User: What surface does this minibinder cover on its target, a bacterial DUF2384 domain-containing protein?

Target: MTVALEYPKGLYGPSPLVDLSDRTVRERLGPAAVKAFFRIMEAWGVRDEQARRLLGGMSNGAFYALKKQPERTLDEDRLRRVSLLVGIFKALNILYDEALADRWMQLPNRNRLFGGETPLDYLMSGGLPAFLTLRRLLDARRAG

Starting binder: MARRRRFDDLTREEIKKVQKDVEKSMSDFFEEYREKRRKAGIPEEAIEEHIEQVKEFFMLFYLIELLFERKKKRRRRRR

A model of the two together, with the target as the first chain:
Amino acid sequence: MTVALEYPKGLYGPSPLVDLSDRTVRERLGPAAVKAFFRIMEAWGVRDEQARRLLGGMSNGAFYALKKQPERTLDEDRLRRVSLLVGIFKALNILYDEALADRWMQLPNRNRLFGGETPLDYLMSGGLPAFLTLRRLLDARRAG
Amino acid sequence: MARRRRFDDLTREEIKKVQKDVEKSMSDFFEEYREKRRKAGIPEEAIEEHIEQVKEFFMLFYLIELLFERKKKRRRRRR
């Protein structure tokens, strides 16, 4: 397949790991990241309780407030989780058709990382290291 | 073979427009960021590399939003 769709640099490559140590970068990313997070949760069919766990735990009230406040700033840990989830979403949509890309997170998976549980369960229990590991797994699959 | 991937629905023009919009909307932010990093002694090439990473990330956010709003419009017309 040599007919290149002239996508932006990096659309079909691995997503970069953004340096979130800079507060002004975090503040600029925050509202867009929050919106993307909820779009991804809707696409994957993730329930609110599960979504709260993906963010590292959050009260129901705080979670609802996050949905309603479009200019909200996430702390660095939560923003890093969202940024990794966006990269995971991209990788899945490069690897698979839309239907499988949206269901993959909730399908039991025999890969040694998941041991027959779902990738969603893996992320909910493993914190940021699990997010990073899954992101790297999917990026490696894209390379070959 | 005719499997539909989410990003395949984006036209070249739509992708280029999002790139332009990100660049235009964030030019002041990137200039401030450059100045801040220069004062901190960060080499110019590292600054520009990070700016490209941030641009690509915003690009991805906007593309996701575009695709999701397009799907949302189709659902509303079917109701």

Expert: Its two helices cover a largely hydrophobic patch that includes the target's Val18, Val25, Leu29, Ala32, Val86 and Phe89, bordered by the charged Asp22, Arg28 and Arg39. The binder's arginine-rich N-terminal loop reaches the target's Asn93 and the acidic Asp97, Glu98 and Asp102. All structures and outcomes here are computed predictions, so real binding may differ.

User: What happens with valine 54 to isoleucine and phenylalanine 57 to leucine, both in the binder's second helix?

Expert: The modelled interaction gets stronger. Val54 only grazes the target's Val18 and Val25, whereas the longer Ile54 packs against Val25 and Leu29. Leu57 keeps phenylalanine's contacts with the target's Val18 and Ser83 but gives up Leu29. The pair may fit this hydrophobic patch more snugly, though neither edit can be credited alone. This design becomes the template, the basis for further edits and comparisons.

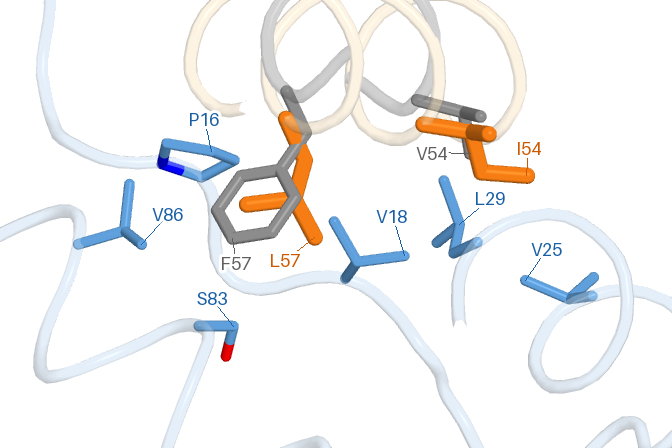
Valine 54 to isoleucine and phenylalanine 57 to leucine near the target's Val18, Val25, Leu29 and Ser83, with old side chains gray, new ones orange and target residues blue. Here and below, any dashes link polar atoms that lie close in one sampled model; the description keeps to bonds found in a majority of the models.

User: And glutamine 19 to tyrosine, in the first helix?

Expert: Predicted affinity is about the same. Gln19 has no lasting contact, while tyrosine rests against the target's Pro8 and hydrogen bonds to the Gly10 backbone. These peripheral contacts seem to add little, and the template stays.

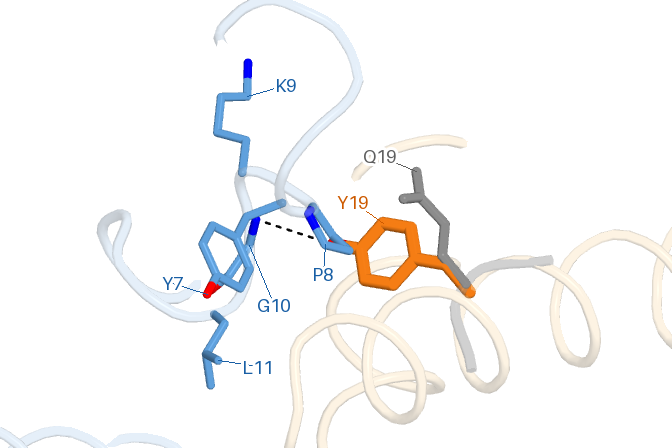
Glutamine 19 to tyrosine, with the target's Pro8 and Gly10.

User: What about glutamine 19 to glutamate with serine 25 to aspartate?

Expert: Computed binding holds level, so neither edit is kept. Glu19, like glutamine, finds no stable partner. The binder's residue 25, also in the first helix, hydrogen bonds to the target's Arg28 through its backbone, which serine and aspartate can both do.

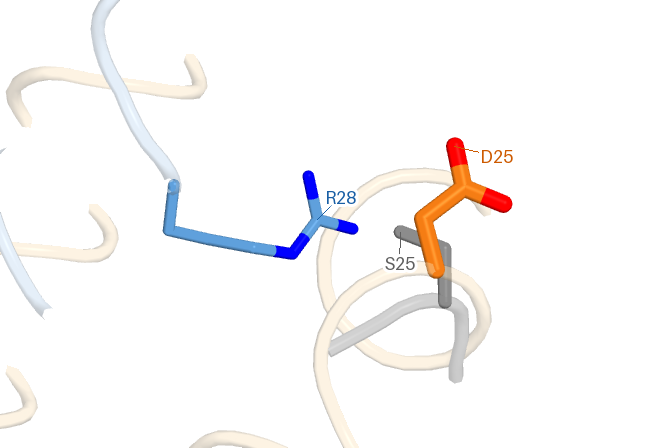
Serine 25 to aspartate, with the target's Arg28.

User: How does arginine 5 to isoleucine fare in the N-terminal loop?

Expert: It is disfavored by the calculation and dropped. Arg5 hydrogen bonds to the backbone of the target's Ile94 and lies against Tyr96, whereas isoleucine merely brushes Glu98. The binder's Arg4 and Arg6 also lose hydrogen bonds to the target's Glu98 and Asn93, suggesting that a branched, nonpolar residue here unsettles the loop.

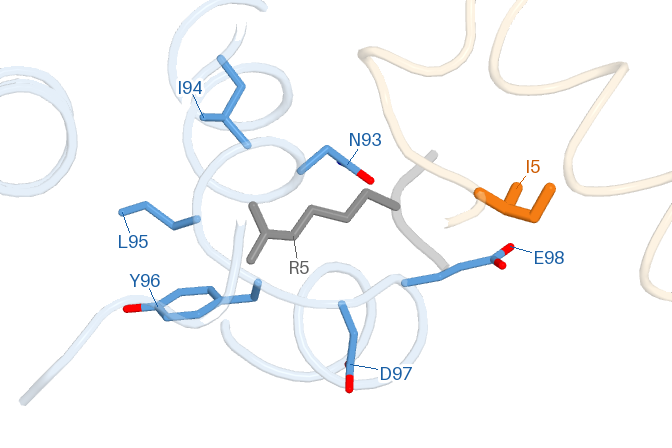
Arginine 5 to isoleucine, with the target's Ile94, Tyr96 and Glu98.

User: Suppose the second helix gets glutamate 49 to aspartate and glutamate 65 to histidine?

Expert: Predicted affinity barely moves, and the template stands. The binder's residue 49 has no persistent contact in either form. Glu65 makes a salt bridge with the target's Arg39, which histidine hardly reaches, so that bridge appears dispensable in this design.

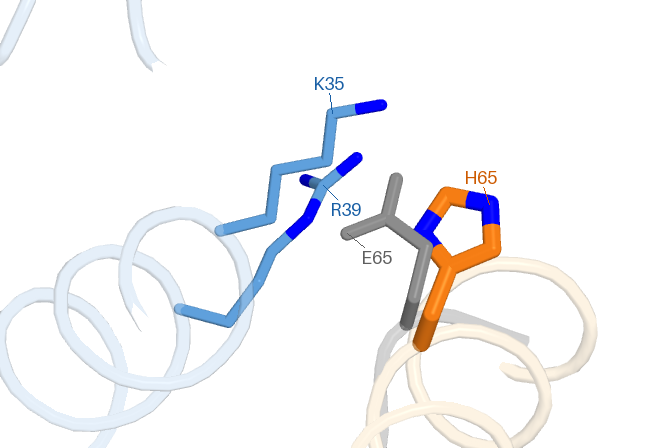
Glutamate 65 to histidine, with the target's Lys35 and Arg39.

User: What does glutamate 56 to leucine do in that helix?

Expert: The modelled interaction is essentially unchanged. Glu56 skims the target's Gly10 and Pro16, and leucine skims only Pro16, probably burying too little surface for its hydrophobicity to matter. The template keeps glutamate.

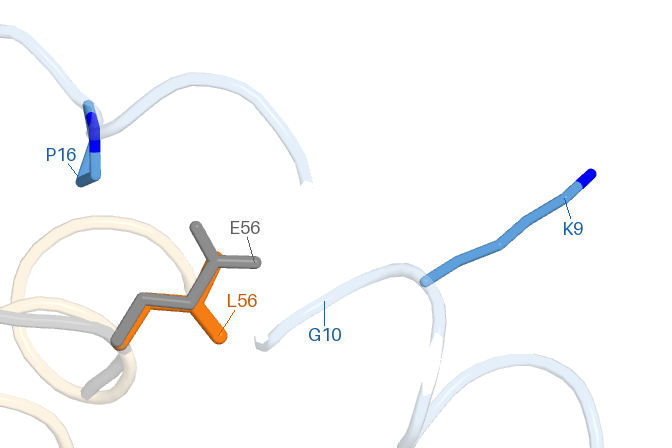
Glutamate 56 to leucine, with the target's Gly10 and Pro16.

User: And phenylalanine 29 to isoleucine, in the first helix?

Expert: Computed binding goes up. Both side chains pack against the target's Thr24, Val25 and Arg28, so the difference may lie in shape. With isoleucine, the binder's Asp28 gains a salt bridge to the target's Arg28, and the binder's Tyr33 gains contacts with the target's Asp19 and Asp22. The smaller residue perhaps lets the helix seat better. Ile29 joins the template.

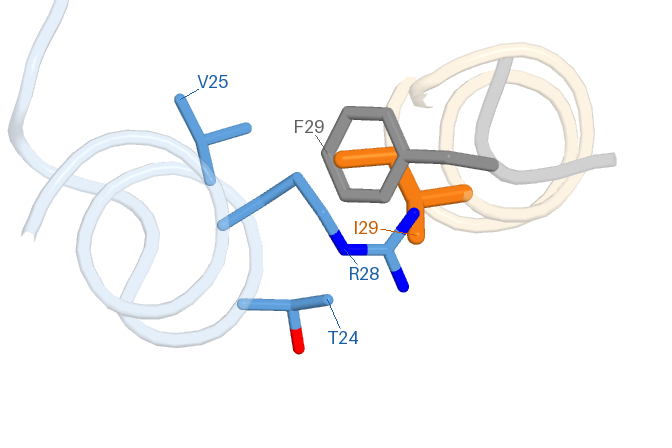
Phenylalanine 29 to isoleucine, with the target's Thr24, Val25 and Arg28.

User: What comes of glutamate 56 to glutamine?

Expert: Predicted affinity stays where it is, as does the template. Glu56 now has no consistent contact, and glutamine only grazes the target's Pro16. Charged, polar and hydrophobic side chains all seem acceptable at this fringe position.

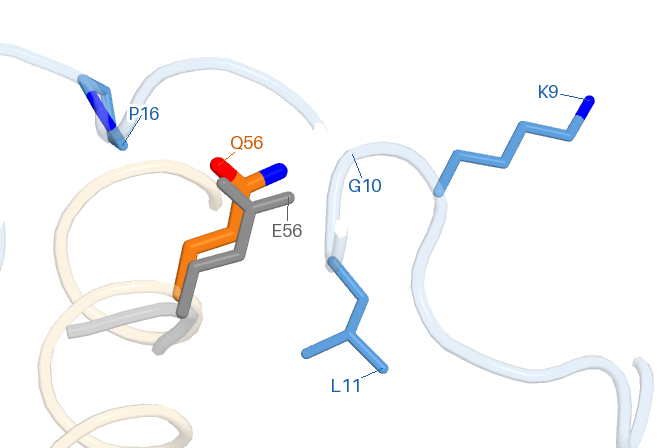
Glutamate 56 to glutamine, with the target's Gly10 and Pro16.

User: How about phenylalanine 68 to tyrosine, at the end of the second helix?

Expert: The calculation shows no real preference, so phenylalanine remains. Phe68 packs against the target's Arg39, Ala43 and Phe89. Tyrosine keeps Arg39 and hydrogen bonds to Glu42 but leaves the other two, plausibly an even trade of nonpolar contact for polar.

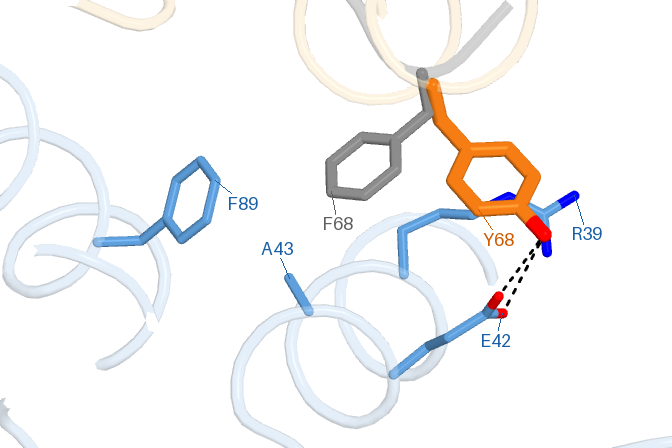
Phenylalanine 68 to tyrosine, with the target's Arg39, Glu42, Ala43 and Phe89.

User: What about aspartate 8 to serine in the N-terminal loop, plus phenylalanine 58 to glutamine in the second helix?

Expert: Together they are expected to enhance affinity. Asp8 has no regular partner, and serine just touches the target's Tyr12. Gln58 keeps phenylalanine's contact with the target's Leu29 but loses Ala32. Meanwhile the loop's contacts shift: the binder's Arg3 gains a salt bridge to the target's Glu98, while its Arg5 lets go of the target's Ile94 and Tyr96. Removing a negative charge could suit the loop's acidic surroundings, or less bulk at 58 could ease packing, but the effects cannot be separated. Both edits enter the template.

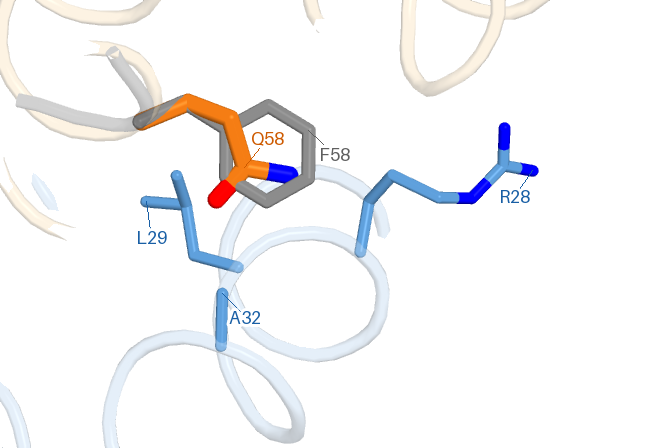
Phenylalanine 58 to glutamine, with the target's Arg28, Leu29 and Ala32.

User: And isoleucine 29 to phenylalanine on this template?

Expert: Predicted affinity is lower, and isoleucine stays. The ring meets the same target residues, Thr24, Val25 and Arg28, so local contacts do not explain the drop. Farther away, the binder's Arg3 and Arg4 lose their bonds to the target's Glu98 and Asn93. The predictions now prefer isoleucine to phenylalanine in two backgrounds.

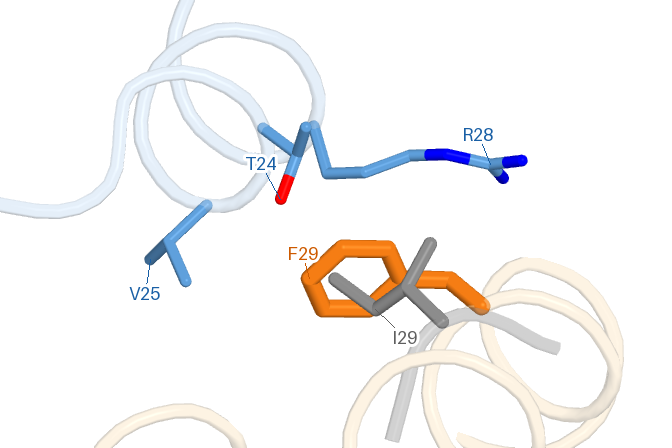
Isoleucine 29 to phenylalanine, with the target's Thr24, Val25 and Arg28.

User: What does isoleucine 29 to glutamate give?

Expert: The modelled interaction gets weaker, so it is set aside. Glutamate forms a salt bridge with the target's Arg28 but gives up Thr24 and Val25. Taken with phenylalanine, this suggests that the site suits a side chain that is both compact and hydrophobic.

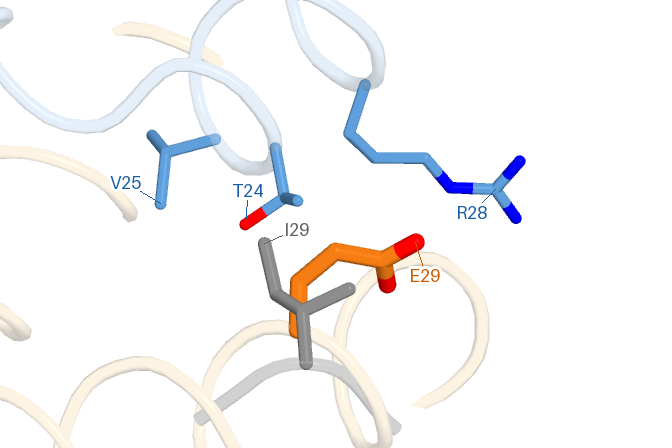
Isoleucine 29 to glutamate, with the target's Thr24, Val25 and Arg28.

User: How do arginine 37 to tyrosine and glutamine 58 to tryptophan fare together?

Expert: Computed binding goes down sharply, and both are discarded. Arg37, in the binder's first helix, makes a salt bridge with the target's Asp19, which the uncharged tyrosine scarcely touches. Trp58 adds the target's Arg28 to glutamine's Leu29 contact, while the binder's Met26 loses its hold on that leucine. The lost bridge, crowding by tryptophan, or both could be responsible.

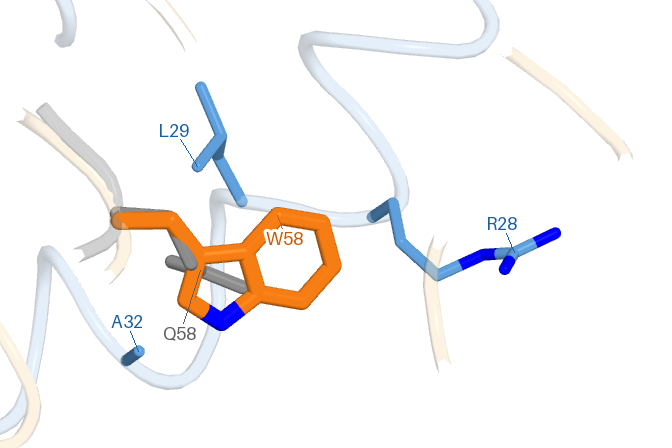
Glutamine 58 to tryptophan, with the target's Arg28, Leu29 and Ala32.

User: And tyrosine 33 to valine, in the first helix?

Expert: Predicted affinity is similar, and the template keeps tyrosine. Tyr33 lies against the target's Asp22 and Val25, which the short valine barely reaches. The binder's Glu32 and Lys36 gain hydrogen bonds to the target's Thr24, possibly offsetting the lost packing.

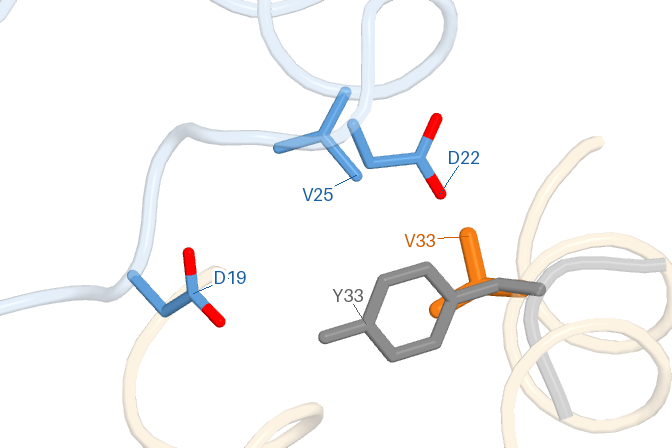
Tyrosine 33 to valine, with the target's Asp19, Asp22 and Val25.

User: What happens with aspartate 28 to threonine in the same helix?

Expert: Computed binding is much the same, so the edit is not carried forward. The binder's Asp28 trades its salt bridge with the target's Arg28 for a threonine hydrogen bond. A neutral polar partner apparently serves about as well.

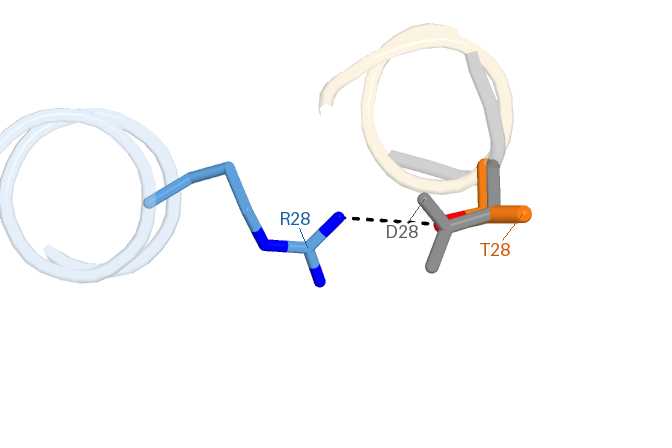
Aspartate 28 to threonine, with the target's Arg28.

User: What about arginine 4 to tyrosine with isoleucine 29 to phenylalanine?

Expert: This pair is expected to reduce affinity, and the template is retained. In the binder's loop, Arg4 packs against the target's Phe89, hydrogen bonds to Asn93 and forms a salt bridge with Asp102. Tyrosine keeps Phe89 and hydrogen bonds to Asp102, but loses Asn93 and the charge pairing. The binder's Phe29 has the same partners as isoleucine. Since that edit is already disfavored alone, tyrosine's share is unclear.

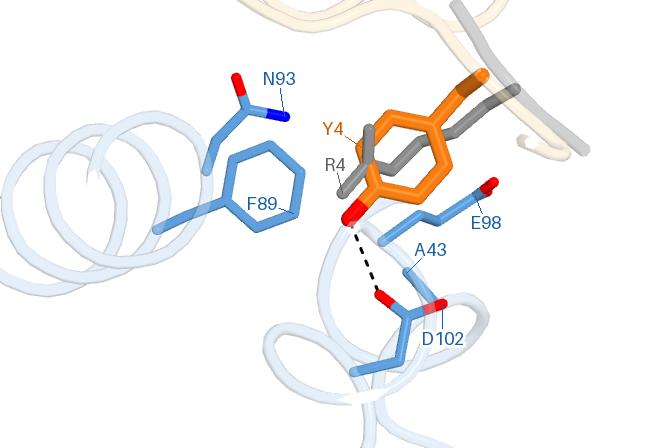
Arginine 4 to tyrosine, with the target's Phe89, Asn93 and Asp102.

User: And alanine 2 to serine?

Expert: The modelled interaction is neither stronger nor weaker, so alanine stays. Ala2 has no dependable contact, and serine only brushes the target's Asp97. The binder's Arg3 loses its bridge to the target's Glu98 while its Arg5 regains the target's Ile94 backbone, hinting that the loop has several comparable arrangements.

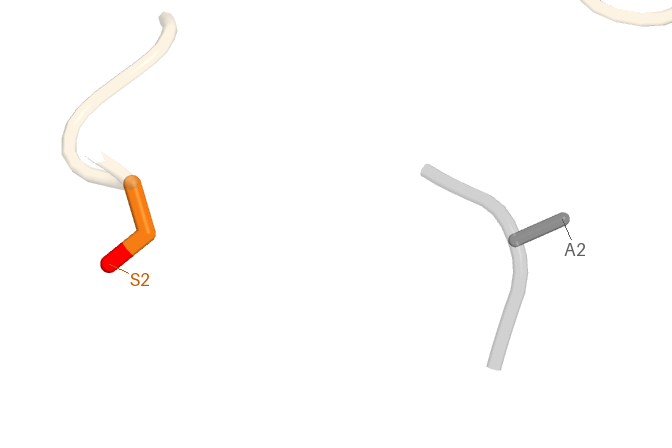
Alanine 2 to serine, with the old binder laid onto the new pose and no target residue close enough to draw.

User: Which design is best overall?

Expert: The template carrying aspartate 8 to serine, phenylalanine 29 to isoleucine, valine 54 to isoleucine, phenylalanine 57 to leucine and phenylalanine 58 to glutamine. Its predicted affinity is far higher than the starting binder's, and its interface is modelled with confidence.

Final binder: MARRRRFSDLTREEIKKVQKDVEKSMSDIFEEYREKRRKAGIPEEAIEEHIEQIKELQMLFYLIELLFERKKKRRRRRR

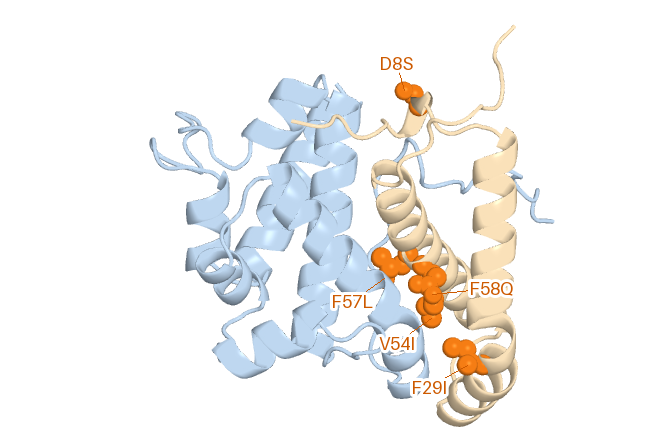
The whole final complex, with the target pale blue, the binder pale orange and side chains that differ from the start as orange spheres.

User: So what does this target want from a binder?

Expert: The predictions favor moderately sized hydrophobic side chains over the target's Val18, Val25 and Leu29: the binder's Ile29, most clearly, and Ile54 and Leu57 as a pair. The binder's Leu60, Phe61 and Ile64, never varied here, extend this core across the target's Ala32, Ala36, Val86 and Phe89, and either phenylalanine or tyrosine suits binder position 68.

Around the core, the predictions favor an arginine-rich loop beside the target's Asn93, Glu98 and Asp102. They also favor Ser8 with Gln58 in the binder, and possibly its Arg37 opposite the target's Asp19. Binder positions 2, 19, 25, 28, 33, 49, 56 and 65 tolerate the substitutions tried. The choices to avoid, by these calculations, are phenylalanine or glutamate at binder position 29, isoleucine at 5 and, above all, tyrosine at 37 combined with tryptophan at 58.